Q: The target is a Zn binding domain-containing protein from Ignicoccus: MGRRKRRKKIIRRRPTLPNVFQCPHCGAQTLIIDIVTNKREGTRKAIIRCGTCHLYYEIDVTDNPLADKAWVYGKFIDAYYEGRVPLPESEEAEE

The starting design is a 64-residue minibinder: SLQQQILQQFQYYYYYYKQYYEEIIQEEQQQQGGEEDEEAKAARKNLREFRRFFRRFQRRIRRQ

Predicted starting complex, target first:
Amino acid sequence: MGRRKRRKKIIRRRPTLPNVFQCPHCGAQTLIIDIVTNKREGTRKAIIRCGTCHLYYEIDVTDNPLADKAWVYGKFIDAYYEGRVPLPESEEAEE
Amino acid sequence: SLQQQILQQFQYYYYYYKQYYEEIIQEEQQQQGGEEDEEAKAARKNLREFRRFFRRFQRRIRRQ
């Protein structure tokens, strides 16, 4: 009987995150990040949207096979504070 | 401040994802031949980007 068998790799679990994140614009816990794959194009993108203030952004993540919601959130926050995220239009400013 | 709340929330996510990425790297280092695959390369990149993000964001808060 062989004693040189390799230990089976530990099954790793991707951390479980909430489906929603805190929005940097309005502060509500309603920011949703979805990562979608376009197999026809061979591309991946992250769609970021806030259910409260309607902030919206897309990030191309094709080059990162480990792109996850936490990584995307960091990229989005950088973009937001650098002024690259379009702010939602005001429906009514005054009257 | 909202920026400090976002930083704290992101530090929480990073803490758990750091361990996950480190496990990926450790598992690949235990492979025969010692070659790095694309998943371990991406895990190292993600860890570096998180570290750079925290430095930039903390600097941004301090300047306000």

How does it sit?

A: On two helices. In the first, I6, F10 and Y13 cover target F21, P24, Y73, G74 and I77. In the second, N46, E49 and F50 gather around target W71, while F53 and R56 reach target D78. These structures and all changes in binding are computed, not measured. Each mutant is compared with the parent, the best design so far.

Q: Binder Y13 touches target L17, P18, F21 and Y73, and A42 meets target P65 and L66. Is Y13->L + A42->I better, worse or equivalent?

A: A better binder, by prediction, and the new parent. L13 contacts target F21, A70 and Y73, while I42 keeps alanine's partners. Both may fit these nonpolar patches more closely, though neither substitution is isolated.

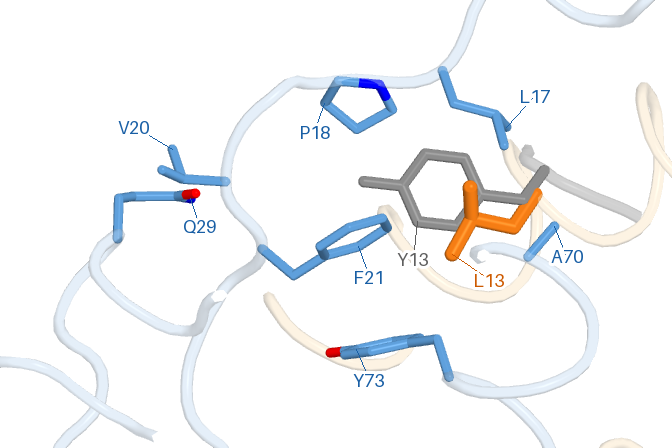
Y13->L near target F21, A70 and Y73, with the old side chain gray, the new orange and target residues blue. In every panel, a dashed line is a polar contact in that particular model; only those that persist from model to model count as bonds in the text.

Q: Binder Y20 lies against target R14 and P15. Does Y20->K weaken the interaction?

A: No, the modelled interaction tightens, and K20 is carried forward. Lysine only grazes target R14, so its own contacts don't explain the gain.

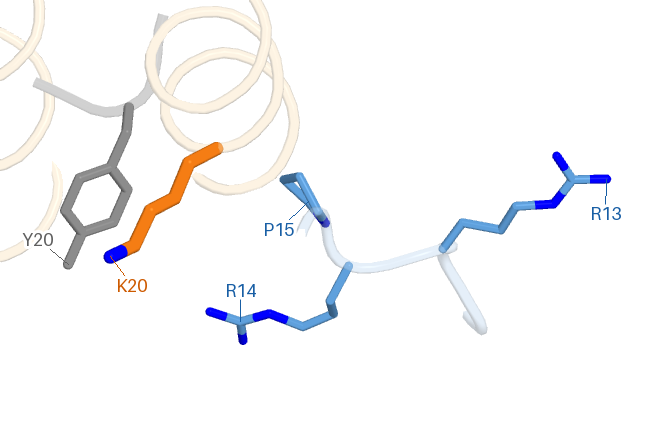
Y20->K beside target R13, R14 and P15.

Q: Binder I6 touches target P24 and Y81, and F57 covers target I77 and Y81. How would I6->V + F57->Q change engagement?

A: Predicted engagement weakens sharply, so the parent stays. V6 meets target P24 and I77, while Q57 hydrogen-bonds to target D78. Both positions leave target Y81, which may be the cost.

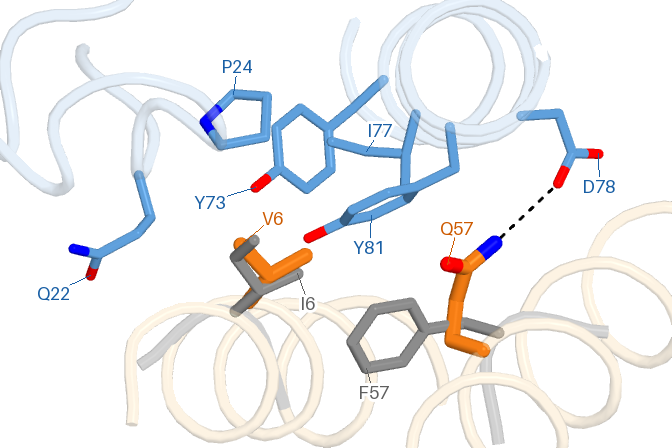
I6->V + F57->Q with target P24, I77, D78 and Y81.

Q: Binder Y17 hydrogen-bonds to target D68 and the W71 backbone, and F53 rests on target W71, G74 and K75. Does Y17->M + F53->L gain or lose affinity?

A: Neither; computed affinity is about the same, and the parent stands. M17 touches target A70 and W71, and L53 meets target G74, K75 and D78. Nonpolar contact may offset the lost hydrogen bonds.

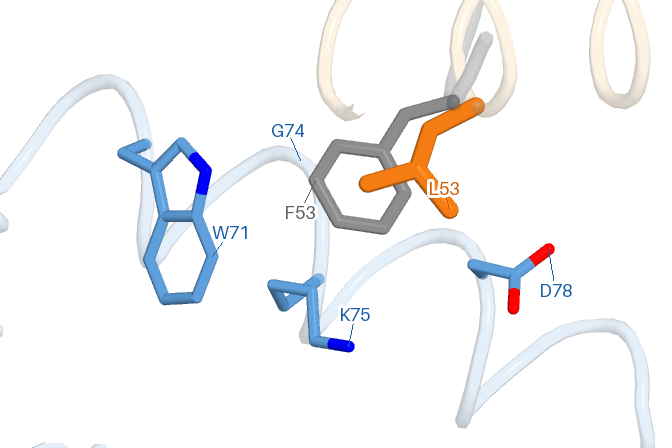
F53->L among target W71, G74, K75 and D78.

Q: Binder L2 touches target P24, F10 meets target G74 and I77, K45 has no stable partner, and E49 hydrogen-bonds to target W71. What is expected of L2->V + F10->W + K45->W + E49->M?

A: Binding is expected to diminish greatly, and the mutant is dropped. It cannot be placed reliably on the target, leaving no contacts to explain why.

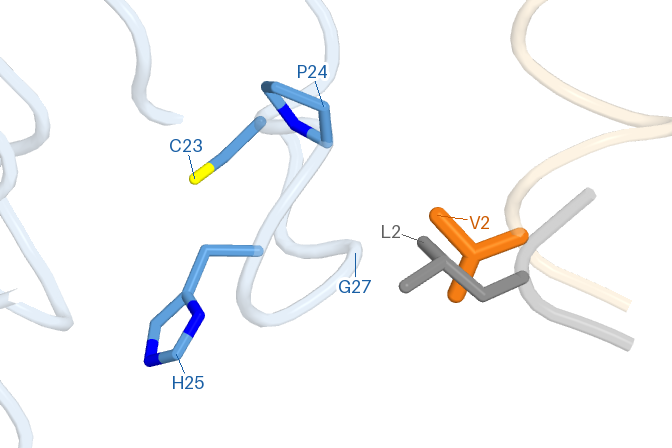
L2->V near target P24, H25 and G27.

Q: Binder Q5 hydrogen-bonds to target Q22, K20 grazes target R14, and F50 and F53 cover target A70, W71, G74 and K75. Is Q5->S + K20->L + F50->D + F53->K worth pursuing?

A: No, it is predicted to bind far worse. S5 keeps the bond, L20 has no lasting contact, D50 hydrogen-bonds to target W71, and K53 meets target D78 as the binder shifts. Replacing two interface rings with charges is a plausible cause, since charges are costly to bury.

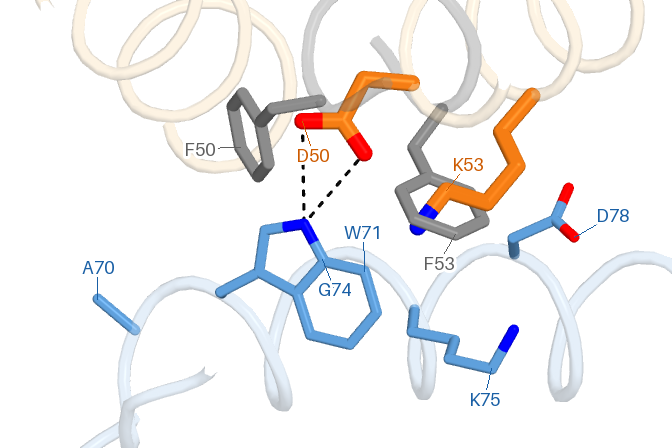
F50->D + F53->K with target A70, W71 and D78.

Q: With binder F53 on target W71, G74 and K75, how does F53->I alone rate?

A: About equivalent in the predictions, so it is not kept. I53 contacts target K75 and D78, suggesting that a smaller hydrophobic side chain can stand in for the ring.

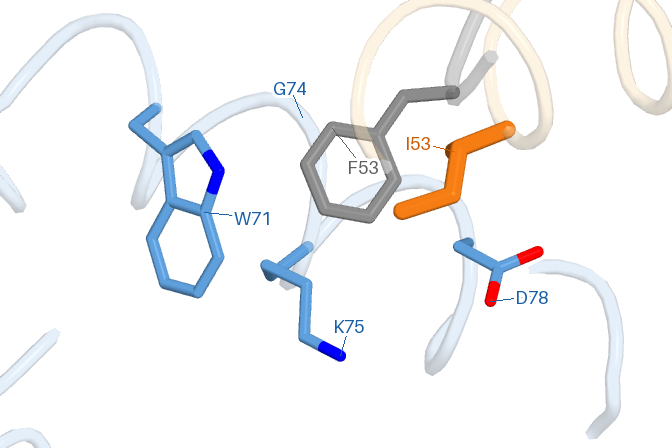
F53->I beside target W71, G74, K75 and D78.

Q: Binder Q9 touches target F21 and Y73 and hydrogen-bonds to the target's Q22 backbone. Does Q9->R weaken the interaction?

A: No, the predicted interaction is essentially unaffected, and Q9 stays. R9 lies against target Q22 without the bond, which therefore seems dispensable or compensated.

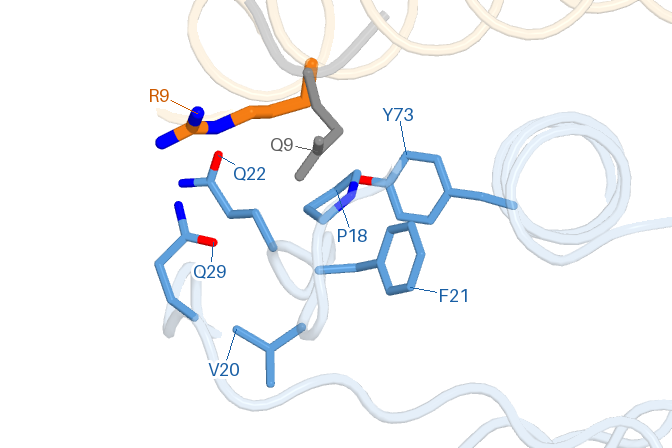
Q9->R near target F21, Q22 and Y73.

Q: How would F53->L alone, at the contact with target W71, G74 and K75, change engagement?

A: Modelled engagement hardly changes, and the parent remains. Like isoleucine, L53 meets target K75 and D78, so aromaticity appears unnecessary here.

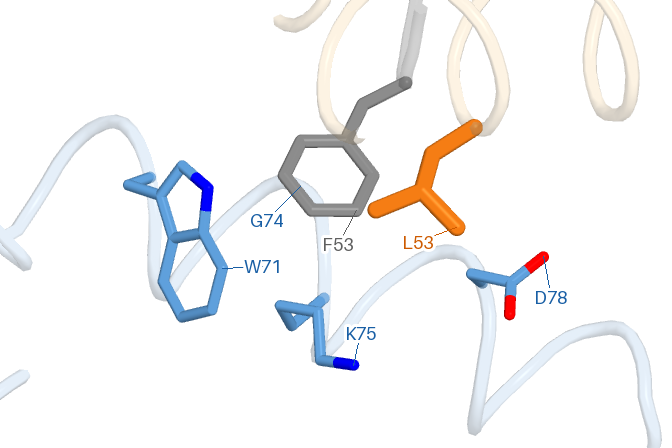
F53->L with target W71, G74, K75 and D78.

Q: Binder Y16 lies along target P15, T16 and L17, while binder E49, F50 and F53 contact target A70, W71, G74 and K75. Does Y16->E + E49->Q + F50->Y + F53->R gain or lose affinity?

A: It loses a great deal of predicted affinity and is discarded. E16 only skims the loop, Q49 hydrogen-bonds to target W71, Y50 touches target A70 and W71, and R53 sits close to target K75. Repulsion between those positive charges and lost loop packing may both contribute.

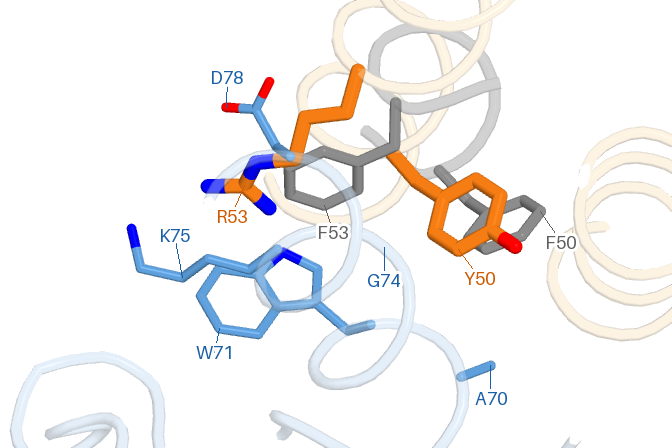
F50->Y + F53->R near target A70, W71 and K75.

Q: Binder F10 touches target G74 and I77, Q19 meets target P15, Q31 has no stable partner, and F57 covers target I77 and Y81. What should F10->L + Q19->E + Q31->A + F57->Q do?

A: It is expected to enhance binding, and becomes the parent. L10 brushes target Y73, G74 and I77, E19 brushes target R12 and P15, and A31 stays free. Q57 retains target I77 and Y81, unlike in the I6->V pairing, so its effect may depend on its neighbours. These contacts don't reveal the source of the gain.

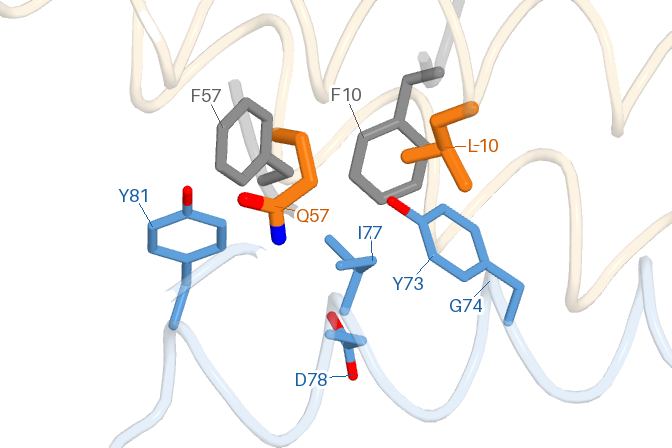
F10->L + F57->Q with target Y73, G74, I77 and Y81.

Q: Binder Y17 now hydrogen-bonds to the target's L66 backbone and touches target D68 and W71. Is Y17->L worth pursuing?

A: Yes, it is predicted to bind better, making it the parent. Leucine settles on target A70 and W71, while binder Y21 takes over the backbone bond. A compact hydrophobic side chain probably suits that methyl group and ring, although methionine brings no gain alongside F53->L.

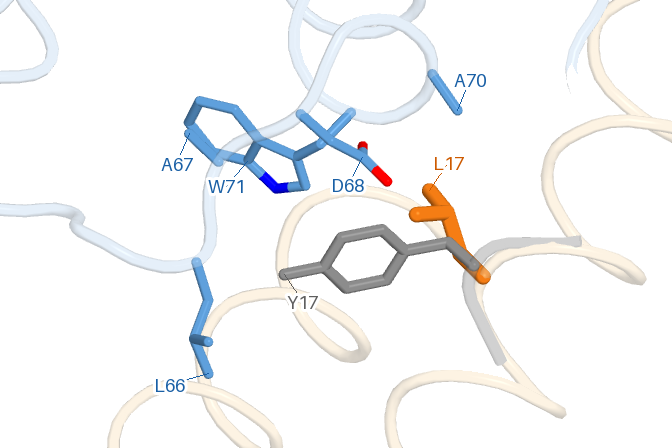
Y17->L among target L66, D68, A70 and W71.

Q: Binder Q9 rests on target F21 and Y73, hydrogen-bonding to that tyrosine and the target's Q22 backbone. Is Q9->E better, worse or equivalent?

A: Roughly equivalent, as computed, so Q9 remains. E9 loses only the hydrogen bond to target Y73. With arginine also tolerated, charge seems to matter little here.

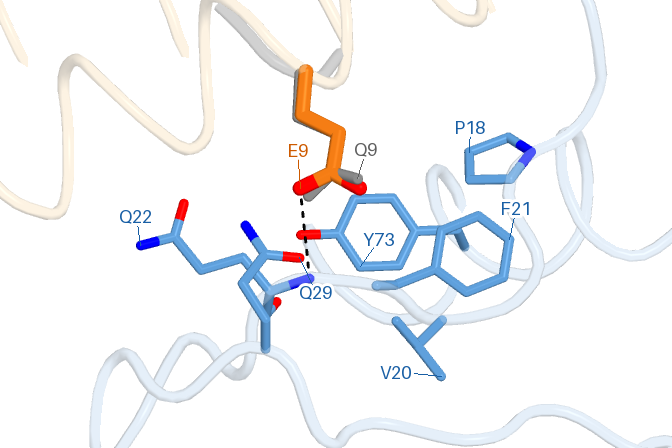
Q9->E beside target F21, Q22 and Y73.

Q: Binder R56 forms salt bridges with target D78 and E82. Does R56->K weaken the interaction?

A: No, the modelled interaction is much the same, and the parent stands. K56 keeps both bridges, so either positive side chain appears to serve this acidic patch.

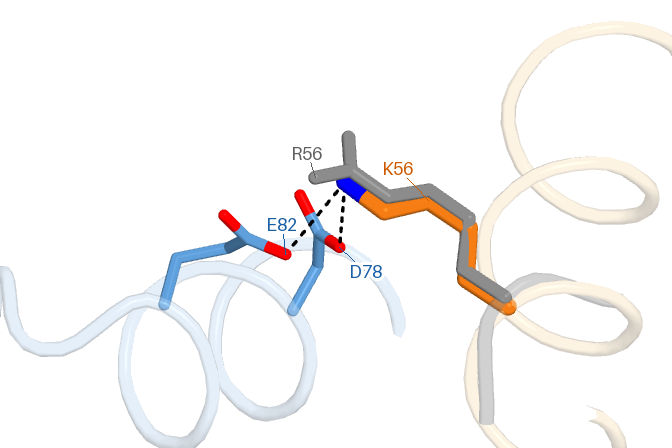
R56->K with target D78 and E82.

Q: Binder Q3 touches target Y81, L10 meets target Y73 and I77, I24 meets target L66, and N46 hydrogen-bonds to target N64 and W71. How would Q3->E + L10->A + I24->R + N46->L change engagement?

A: It weakens predicted engagement and is set aside. E3 barely reaches target Y81, and A10 and R24 lose their partners. L46 contacts target N64, L66, A67 and W71 but gives up the N64 bond. Lost hydrophobic packing may be responsible, though no single substitution can be blamed.

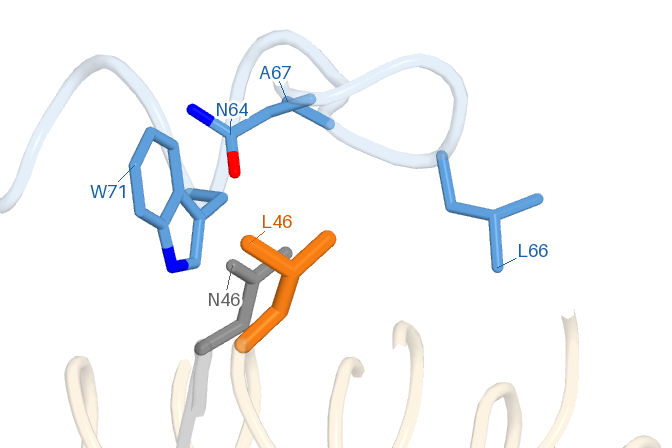
N46->L among target N64, L66, A67 and W71.

Q: Binder I6 touches target Q22, P24 and I77, and F53 covers target W71, G74, K75 and D78. Does I6->V + F53->I gain or lose affinity?

A: Neither; predicted affinity is roughly conserved, and the parent stays. V6 loses target Q22 and I53 loses target W71, but their remaining packing apparently suffices.

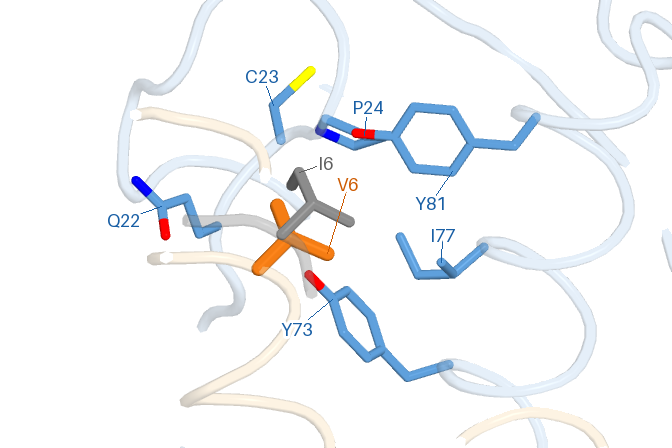
I6->V near target Q22, P24 and I77.

Q: What is expected of F53->I alone in this parent, where the ring meets target W71, G74, K75 and D78?

A: Essentially no effect on binding is expected, so F53 stays. I53 keeps every partner except target W71, again suggesting that this contact is optional.

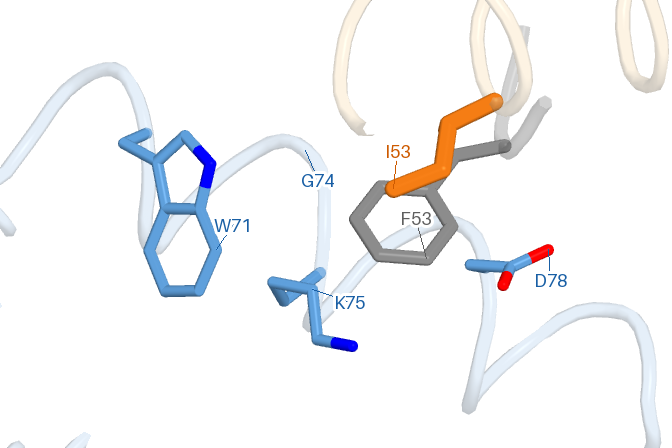
F53->I among target W71, G74, K75 and D78.

Q: And is I6->V alone worth pursuing, where isoleucine meets target Q22, P24 and I77?

A: Not for binding, which is about unchanged in the predictions. V6 still reaches target P24 and I77. The earlier loss with I6->V + F57->Q therefore probably reflects that combination in that parent.

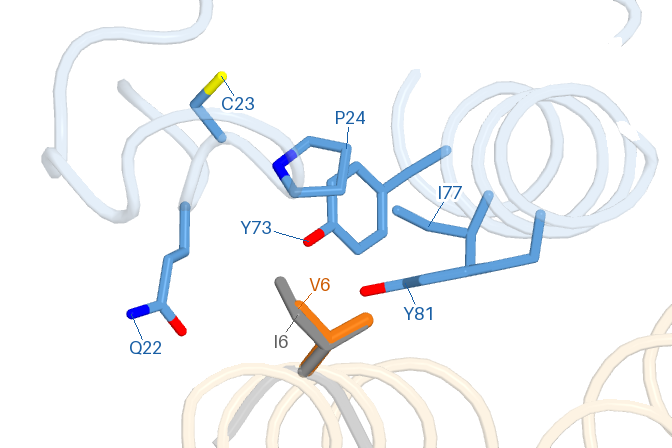
I6->V with target Q22, P24, I77 and Y81.

Q: Binder I6 has those same partners, and K45 has no regular contact. How does I6->V + K45->R rate?

A: As a roughly equivalent binder, by prediction, and it is not adopted. V6 keeps target P24 and I77, and R45 hydrogen-bonds to the target's D63 backbone. Competition from water may leave that bond worth little.

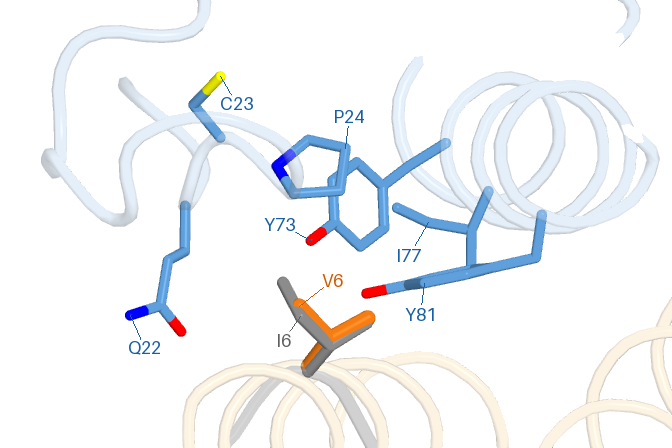
I6->V beside target Q22, P24 and I77.

Q: Which design is best overall?

A: The one carrying F10->L + Y13->L + Y17->L + Q19->E + Y20->K + Q31->A + A42->I + F57->Q. It is predicted to bind far better than the start, with a confidently modelled interface: SLQQQILQQLQYLYYYLKEKYEEIIQEEQQAQGGEEDEEAKIARKNLREFRRFFRRQQRRIRRQ

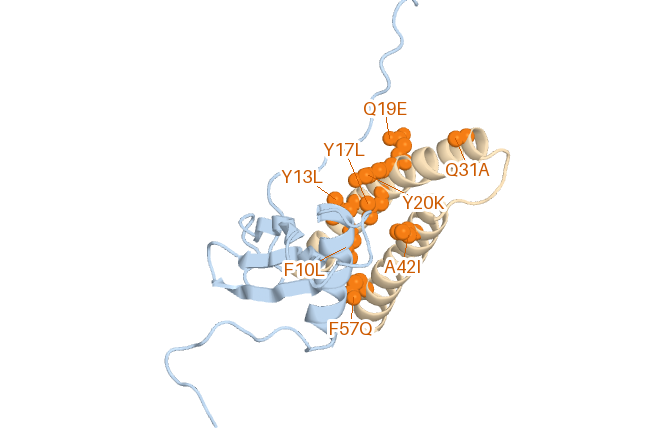
The final complex, with the target pale blue, the binder pale orange and side chains that differ from the start as orange spheres.

Q: What does this target want from a binder?

A: The predictions favor medium-sized hydrophobic side chains along the first helix: isoleucine or valine at 6 against target P24 and I77, and leucines at 10, 13 and 17 across target F21, A70, W71 and Y73. Of those leucines, only 17 shows its benefit in isolation. Lysine is preferred to tyrosine at 20, and ends up in a salt bridge with target D68.

On the second helix, the favored design places I42 against target P65 and L66, hydrogen-bonds N46 to target N64, and rests F50 on target W71. Position 53 accepts phenylalanine, leucine or isoleucine, and 56 takes arginine or lysine opposite target D78 and E82. The predictions argue against charges at binder 50 and 53, and against stripping the packing from 10 and 24, though both warnings come from mutants with several substitutions.